Side-chain swaps in a nanobody designed against toxin RelG

The starting design is a 122-residue nanobody (VHH) modelled against a surface of the bacterial toxin RelG made of helix, strand and loop.

Target: MAQTPYHVKIAPAAQRHIRALPAKNQKTIIKLIEALAINPRPPGVTKIEGMTGLYSEDVNHHRLIYKVEEQEVLLLMVK

Starting design: QVQLAESGGGLVQAGGSLRLSCAASGRPDRIIIMGWFRQAPGKERDFVAGIGWSTGETYYADSVKGRFTITRDNYKNTLYLQMDSLKPEDTAVYYCKGYFLRLSTMIVFTVWGQGTLVTVSS

Predicted structure:
Amino acid sequence: MAQTPYHVKIAPAAQRHIRALPAKNQKTIIKLIEALAINPRPPGVTKIEGMTGLYSEDVNHHRLIYKVEEQEVLLLMVK
Amino acid sequence: QVQLAESGGGLVQAGGSLRLSCAASGRPDRIIIMGWFRQAPGKERDFVAGIGWSTGETYYADSVKGRFTITRDNYKNTLYLQMDSLKPEDTAVYYCKGYFLRLSTMIVFTVWGQGTLVTVSS
Repeated sequence: MAQTPYHVKIAPAAQRHIRALPAKNQKTIIKLIEALAINPRPPGVTKIEGMTGLYSEDVNHHRLIYKVEEQEVLLLMVK
Repeated sequence: QVQLAESGGGLVQAGGSLRLSCAASGRPDRIIIMGWFRQAPGKERDFVAGIGWSTGETYYADSVKGRFTITRDNYKNTLYLQMDSLKPEDTAVYYCKGYFLRLSTMIVFTVWGQGTLVTVSS
């Protein structure tokens, strides 16, 4: 069955980091948010040890830490 | 406030084609994903097709792969669905749905359109 897009929520720490980025970098992060909404578990994604549903992904010089539950993604950190 | 308006529905014979449009208005800060859903009489609303707005990456329900094509126009904030080789089973109200990011709050919110009826006769 084809999958409904994930609803991405952005935690306060991630919000603060994104707001501090130059506009070019913010556009890059928005594309990453789009990718998470389509598929938050791409091949080779890193699960964070000891936490169910917690993932880490390094993309375009950023590290994303996020949690996946049902049809939601909570973006916890952007480094 | 963001609004979505579908158009292009109608009556068509099996084997025919229709093109649906969905225009977004109300100045969304960022469109993340837009997609099409459909609801047949007495059934729940089912996913049909989606597209990532910045990348153009598309994905489809198995029942429409190879027959339907989703596209978008970034400049017009308009989503399209080209429906070919239509079957009576495709009869439904088709809804546009958008996922938007409001930059001032960093909240992702969703909007549904009002729907457009597609009837495929045998």

Numbering is sequential along each chain, not an antibody scheme. The binder's CDR2 hydrogen-bonds to target E34, while binder I33 and Y59 cover target P5 and I38. CDR3 reaches from the target's H7 strand to helical Q15, I18, R19 and I30. All structures and binding effects here, however plausible, are computed rather than measured. Each trial alters the parent sequence, the best binder so far, and paired swaps share their outcome.

If I33L and Y99F are made, binding is likely to be far poorer. No reliable pose emerges. In the parent, CDR1's I33 lies against target P5, A37 and I38, and CDR3's Y99 against P5. The shifted branch or the missing hydroxyl may spoil that fit.

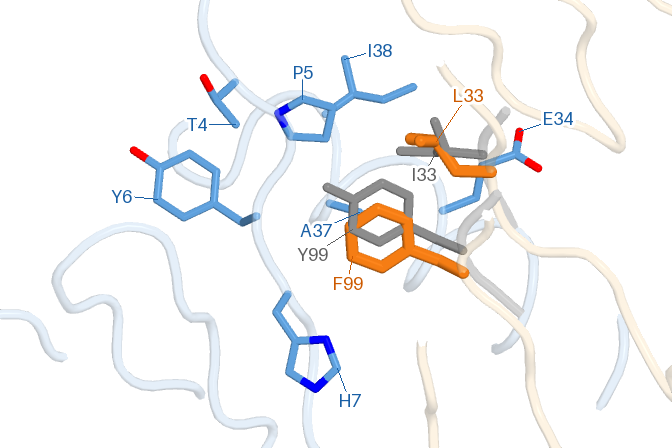
I33L and Y99F near target P5, A37 and I38, with old side chains gray, new ones orange and target residues blue. Throughout, dashed lines are the polar contacts of just the one model drawn; the text counts only contacts that most of the models share.

With Y99R and L103Y introduced in CDR3, predicted affinity falls sharply, and the binder's placement is uncertain. Arginine replaces the ring on target P5 with a flexible, charged chain, plausibly a poor partner for proline. Tyrosine enlarges a residue that only grazed target R19 and I30.

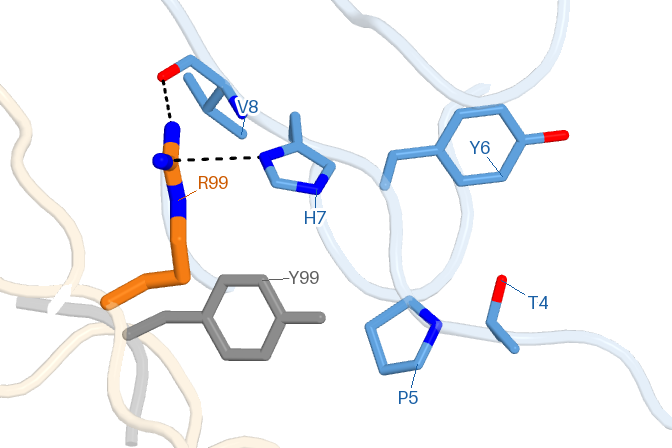
Y99R beside target P5 and H7.

Y59M and T110L seem to enhance predicted affinity, and both are carried forward. In CDR2, methionine keeps the tyrosine's contacts with target P5 and I38 and adds T4, perhaps because it can bend along the loop. In CDR3, leucine rests against target H7, which threonine hardly reached. The gain comes despite losing binder F47's contact with target A2 and W53's backbone hydrogen bond to target E34.

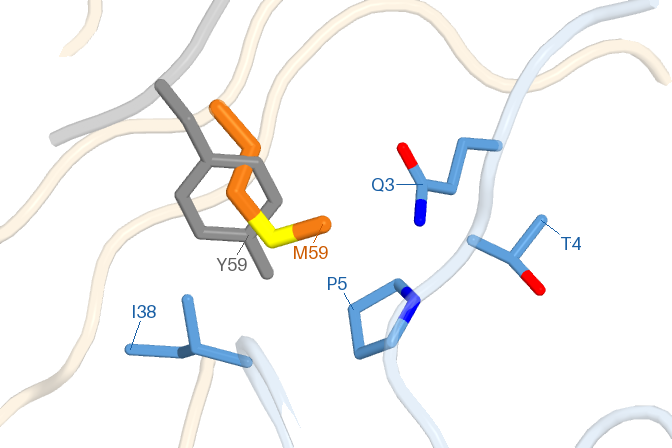
Y59M among target Q3, T4, P5 and I38.

If T55V and L101E are made, binding is expected to be much weaker, with no dependable pose. Valine lacks the hydroxyl that CDR2's T55 offered target E34. Glutamate puts a charge where CDR3's L101 met the hydrophobic target I30. Either mismatch could be responsible.

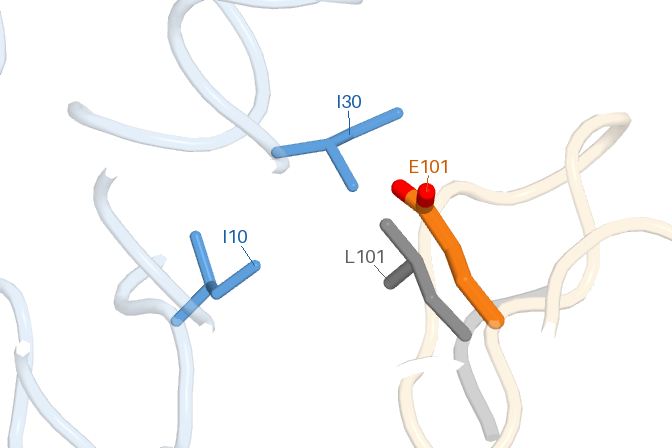
L101E near target I10 and I30, with the variant overlaid on the earlier design's pose.

With S104Q and M106Q introduced in CDR3, predicted affinity drops steeply and the complex is poorly defined. Binder M106 lay among target I10, Q15, I18 and R19, where a polar amide may be costly to bury. Binder S104 bonded to R19 through backbone, so a longer side chain offers no obvious benefit.

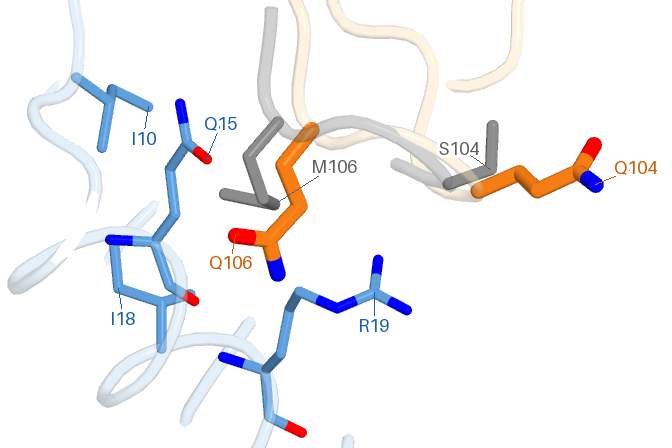
S104Q and M106Q near target Q15, I18 and R19, with the variant overlaid on the earlier design's pose.

L101Y and T105Q, also in CDR3, seem to diminish modelled affinity greatly. No trustworthy pose results. Tyrosine may be too bulky for leucine's place on target I30, while glutamine lengthens a residue that only brushed target Q15 and R19.

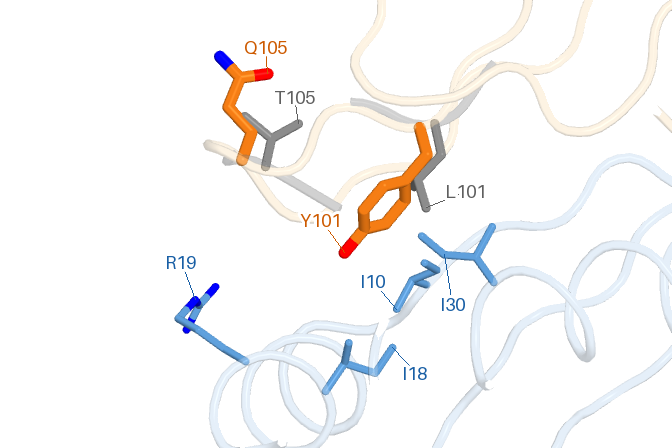
L101Y and T105Q near target I18, R19 and I30.

If I32L and M106L are made, binding is likely to be better, and the pair joins the parent sequence. Binder L106 keeps target Q15, I18 and R19 but gives up I10. In CDR1, L32 only skims target I30, I33 and E34, whereas isoleucine pressed on E34. Binder W53 regains its backbone bond to E34, and T55 packs less closely there. The contacts do not clearly explain the gain, though leucine's lower flexibility than methionine may help.

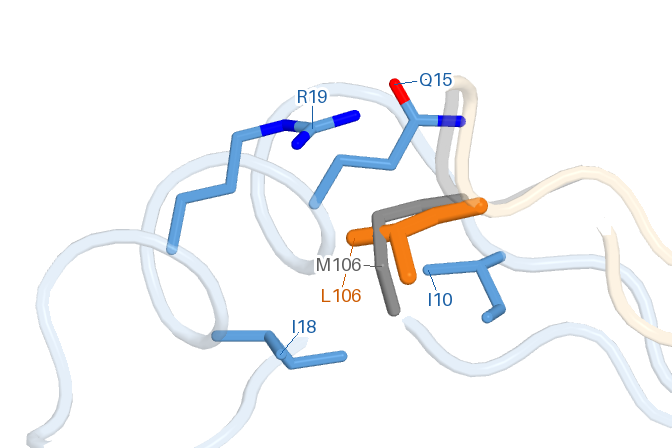
M106L beside target Q15, I18 and R19.

With M59T and V108T introduced, computed affinity falls a long way. Binder M59 spanned target Q3, T4, P5 and I38, but the shorter threonine scarcely reaches Q3 and I38, and binder E57 also leaves I38. In CDR3, T108 hydrogen-bonds to target H7 and the V8 backbone, but loses valine's backbone bond and packing with H7. Binder Y99 gains contact with H7. The new interactions apparently cannot repay the lost ones.

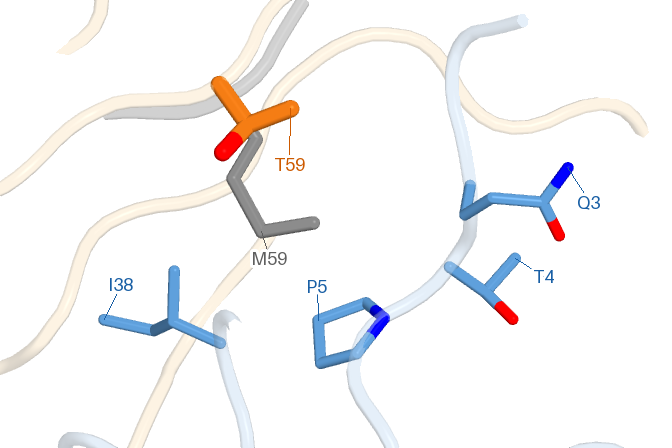
M59T near target Q3, T4, P5 and I38.

I33T and L101D seem to cut predicted affinity severely, leaving no credible pose. Both make a hydrophobic contact polar, with threonine facing target P5, A37 and I38 and aspartate facing target I30. These nonpolar side chains offer little to replace the water such groups would shed.

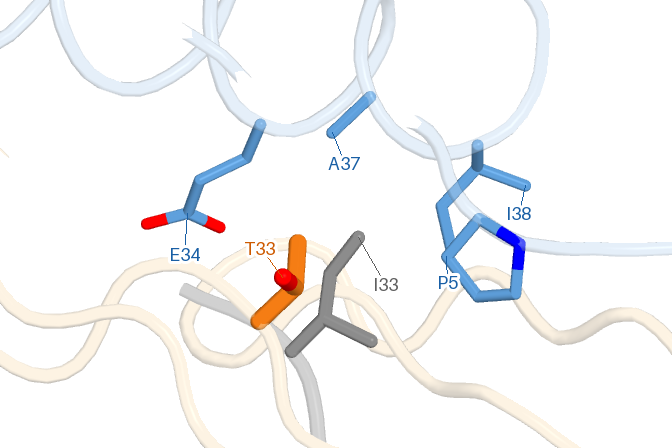
I33T near target P5, A37 and I38.

If L103F and L110F are made, binding is expected to be far poorer. Binder F103 settles against target I30, which leucine only grazed, but F110 largely loses leucine's contact with target H7. That loss may contribute, though the contacts hardly account for so large a drop.

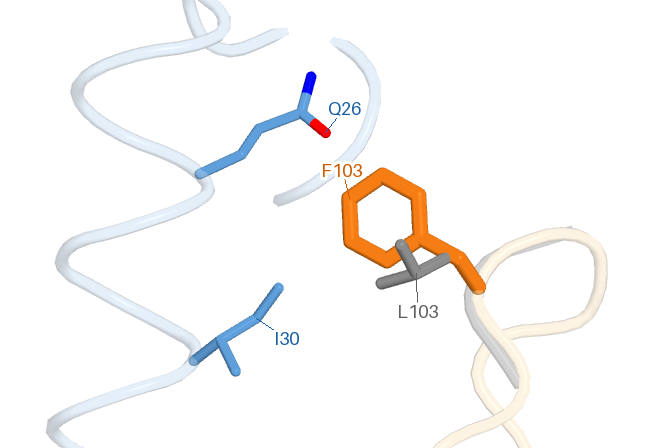
L103F beside target Q26 and I30.

With M59N and L106F introduced, predicted affinity declines heavily and the pose becomes unreliable. Asparagine, like threonine, is short and polar for the target patch around P5 and I38. Phenylalanine may crowd the space leucine filled among target Q15, I18 and R19.

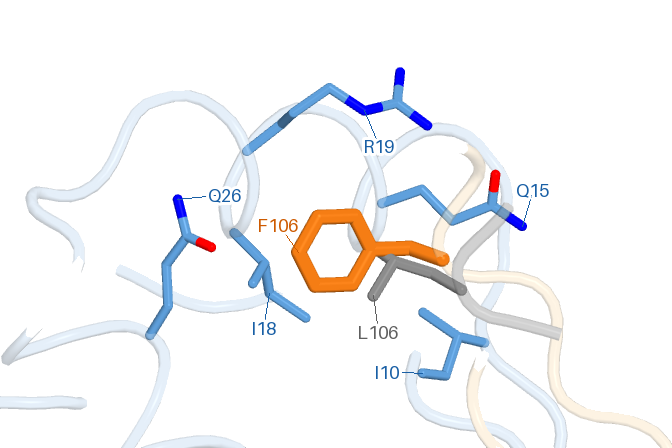
L106F near target Q15, I18 and R19.

R30P and L32W in CDR1 seem to weaken modelled binding greatly, and no firm placement is found. Proline removes the long side chain that lay on target I30 and restricts the loop's backbone. Tryptophan adds considerable bulk where leucine only skimmed the target helix.

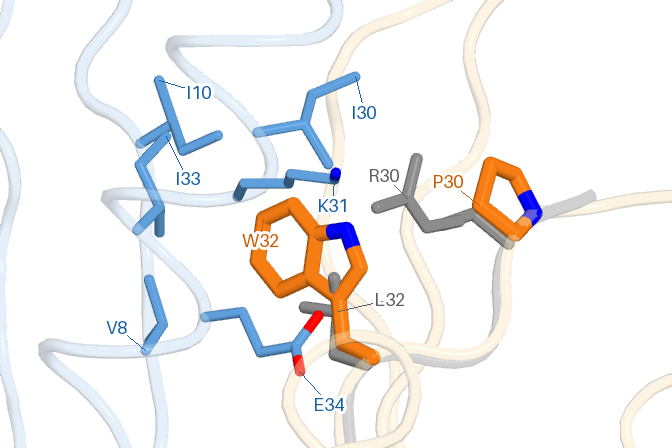
R30P and L32W near target I30, I33 and E34.

If L32H and I33F are made, binding is likely to be much worse. Histidine sits closer to target I33 and E34 than leucine did, and phenylalanine keeps target P5 and I38 but not A37. Binder R30 gains a salt bridge to target E34 and Y99 reaches target H7, yet binder T55 loses its hydrogen bonds to E34. The rings may disturb CDR2's hold on that glutamate.

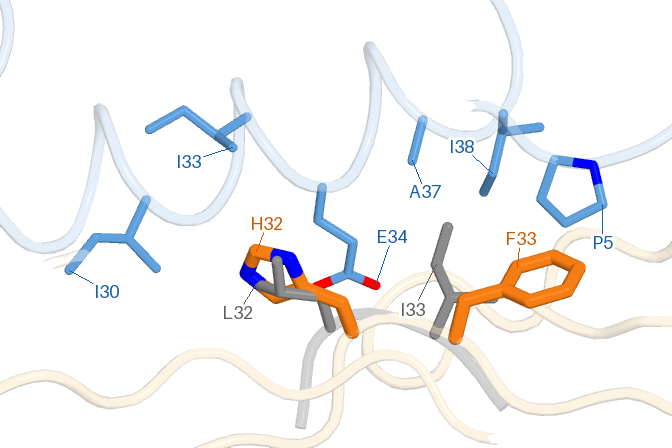
L32H and I33F beside target P5, E34 and I38.

With I33V and L101I introduced, predicted affinity rises, and both swaps are kept. Binder V33 retains target P5 and I38 while releasing A37, and I101 stays on target I30. Binder Y99 now meets target H7, and L103 meets I30. These compact, nonpolar, beta-branched side chains may let neighbouring residues seat more closely.

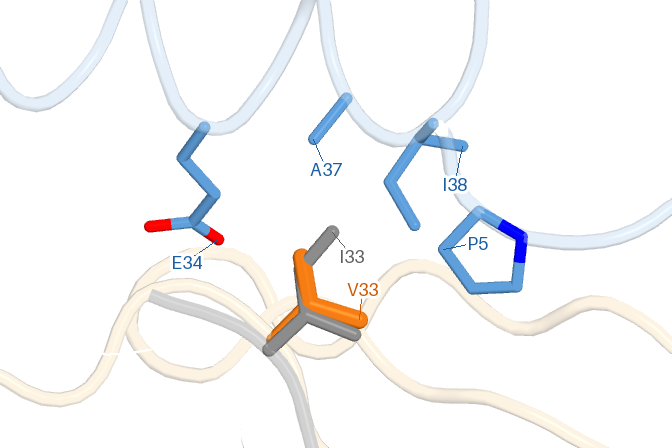
I33V near target P5, A37 and I38.

T55S and L110I seem to improve predicted affinity, and both enter the parent sequence. Serine preserves threonine's hydrogen bonds to target E34, and isoleucine lies on target H7 as leucine did. The contacts are essentially unchanged and leave the gain unexplained.

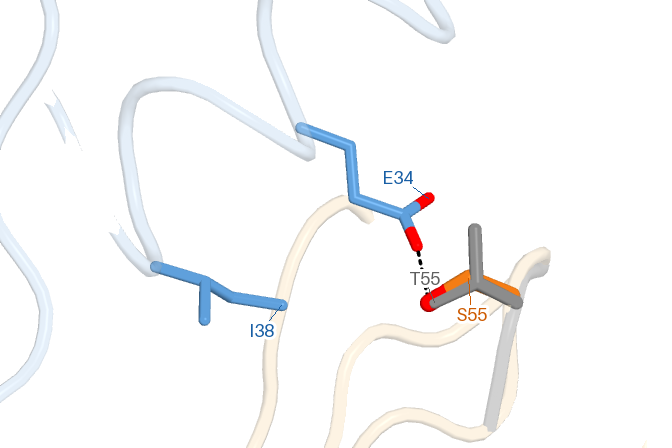
T55S beside target E34 and I38.

If S54D and E57I are made in CDR2, binding is likely to be comparable, so the parent sequence stays. Aspartate keeps the backbone bond to target E34 but trades serine's side-chain bond for a nearby like charge. Isoleucine contacts target I38, as glutamate did. Binder L32 gains target I33, while M59 loses target T4. A more hydrophobic partner for I38 may offset the repulsion.

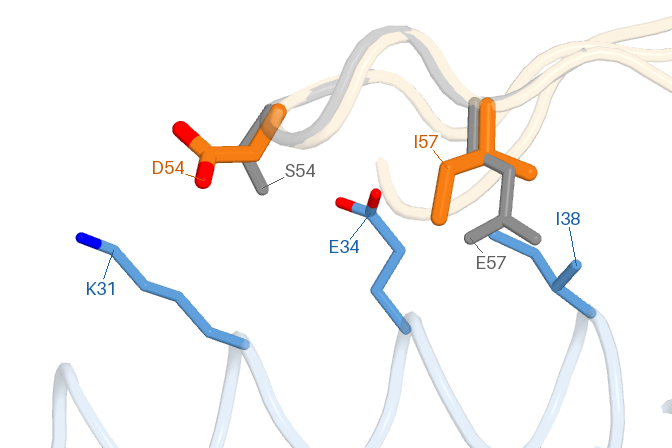
S54D and E57I near target K31, E34 and I38.

The best design carries I32L, I33V, T55S, Y59M, L101I, M106L and T110I. It is predicted to bind far better than the start, with a confidently modelled interface.

Final design: QVQLAESGGGLVQAGGSLRLSCAASGRPDRILVMGWFRQAPGKERDFVAGIGWSSGETMYADSVKGRFTITRDNYKNTLYLQMDSLKPEDTAVYYCKGYFIRLSTLIVFIVWGQGTLVTVSS

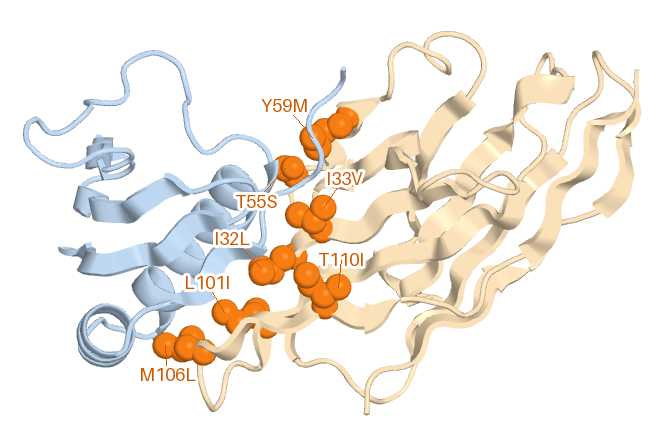
The whole final complex, with the target pale blue, the binder pale orange and side chains that differ from the start as orange spheres.

The predictions favor moderately sized nonpolar side chains around a polar anchor, although paired swaps make each preference an inference. Target P5 and I38 are best covered by valine at binder position 33 and methionine at 59, with Y99 contacting P5 and hydrogen-bonding to its backbone. Target I30 suits binder I101 and L103, alongside R30. The target's Q15, I18 and R19 patch suits binder L106, and its H7 strand suits V108 and I110. The anchor is target E34, held through backbone bonds from binder positions 53 to 55 and by small hydroxyl side chains, with aspartate tolerated at 54 alongside I57. Backbone bonds from binder positions 103 to 105 secure target R19 and Q15.

The predictions argue against polar or charged side chains at binder positions 33, 101 and 106, short polar ones at 59, and aromatic rings at 32, 33, 101, 103, 106 and 110. They also favor retaining Y99 and the hydroxyl at 55. Even among aliphatic residues shape appears to matter, since the variant with leucine at 33 fares poorly and the one with valine fares well.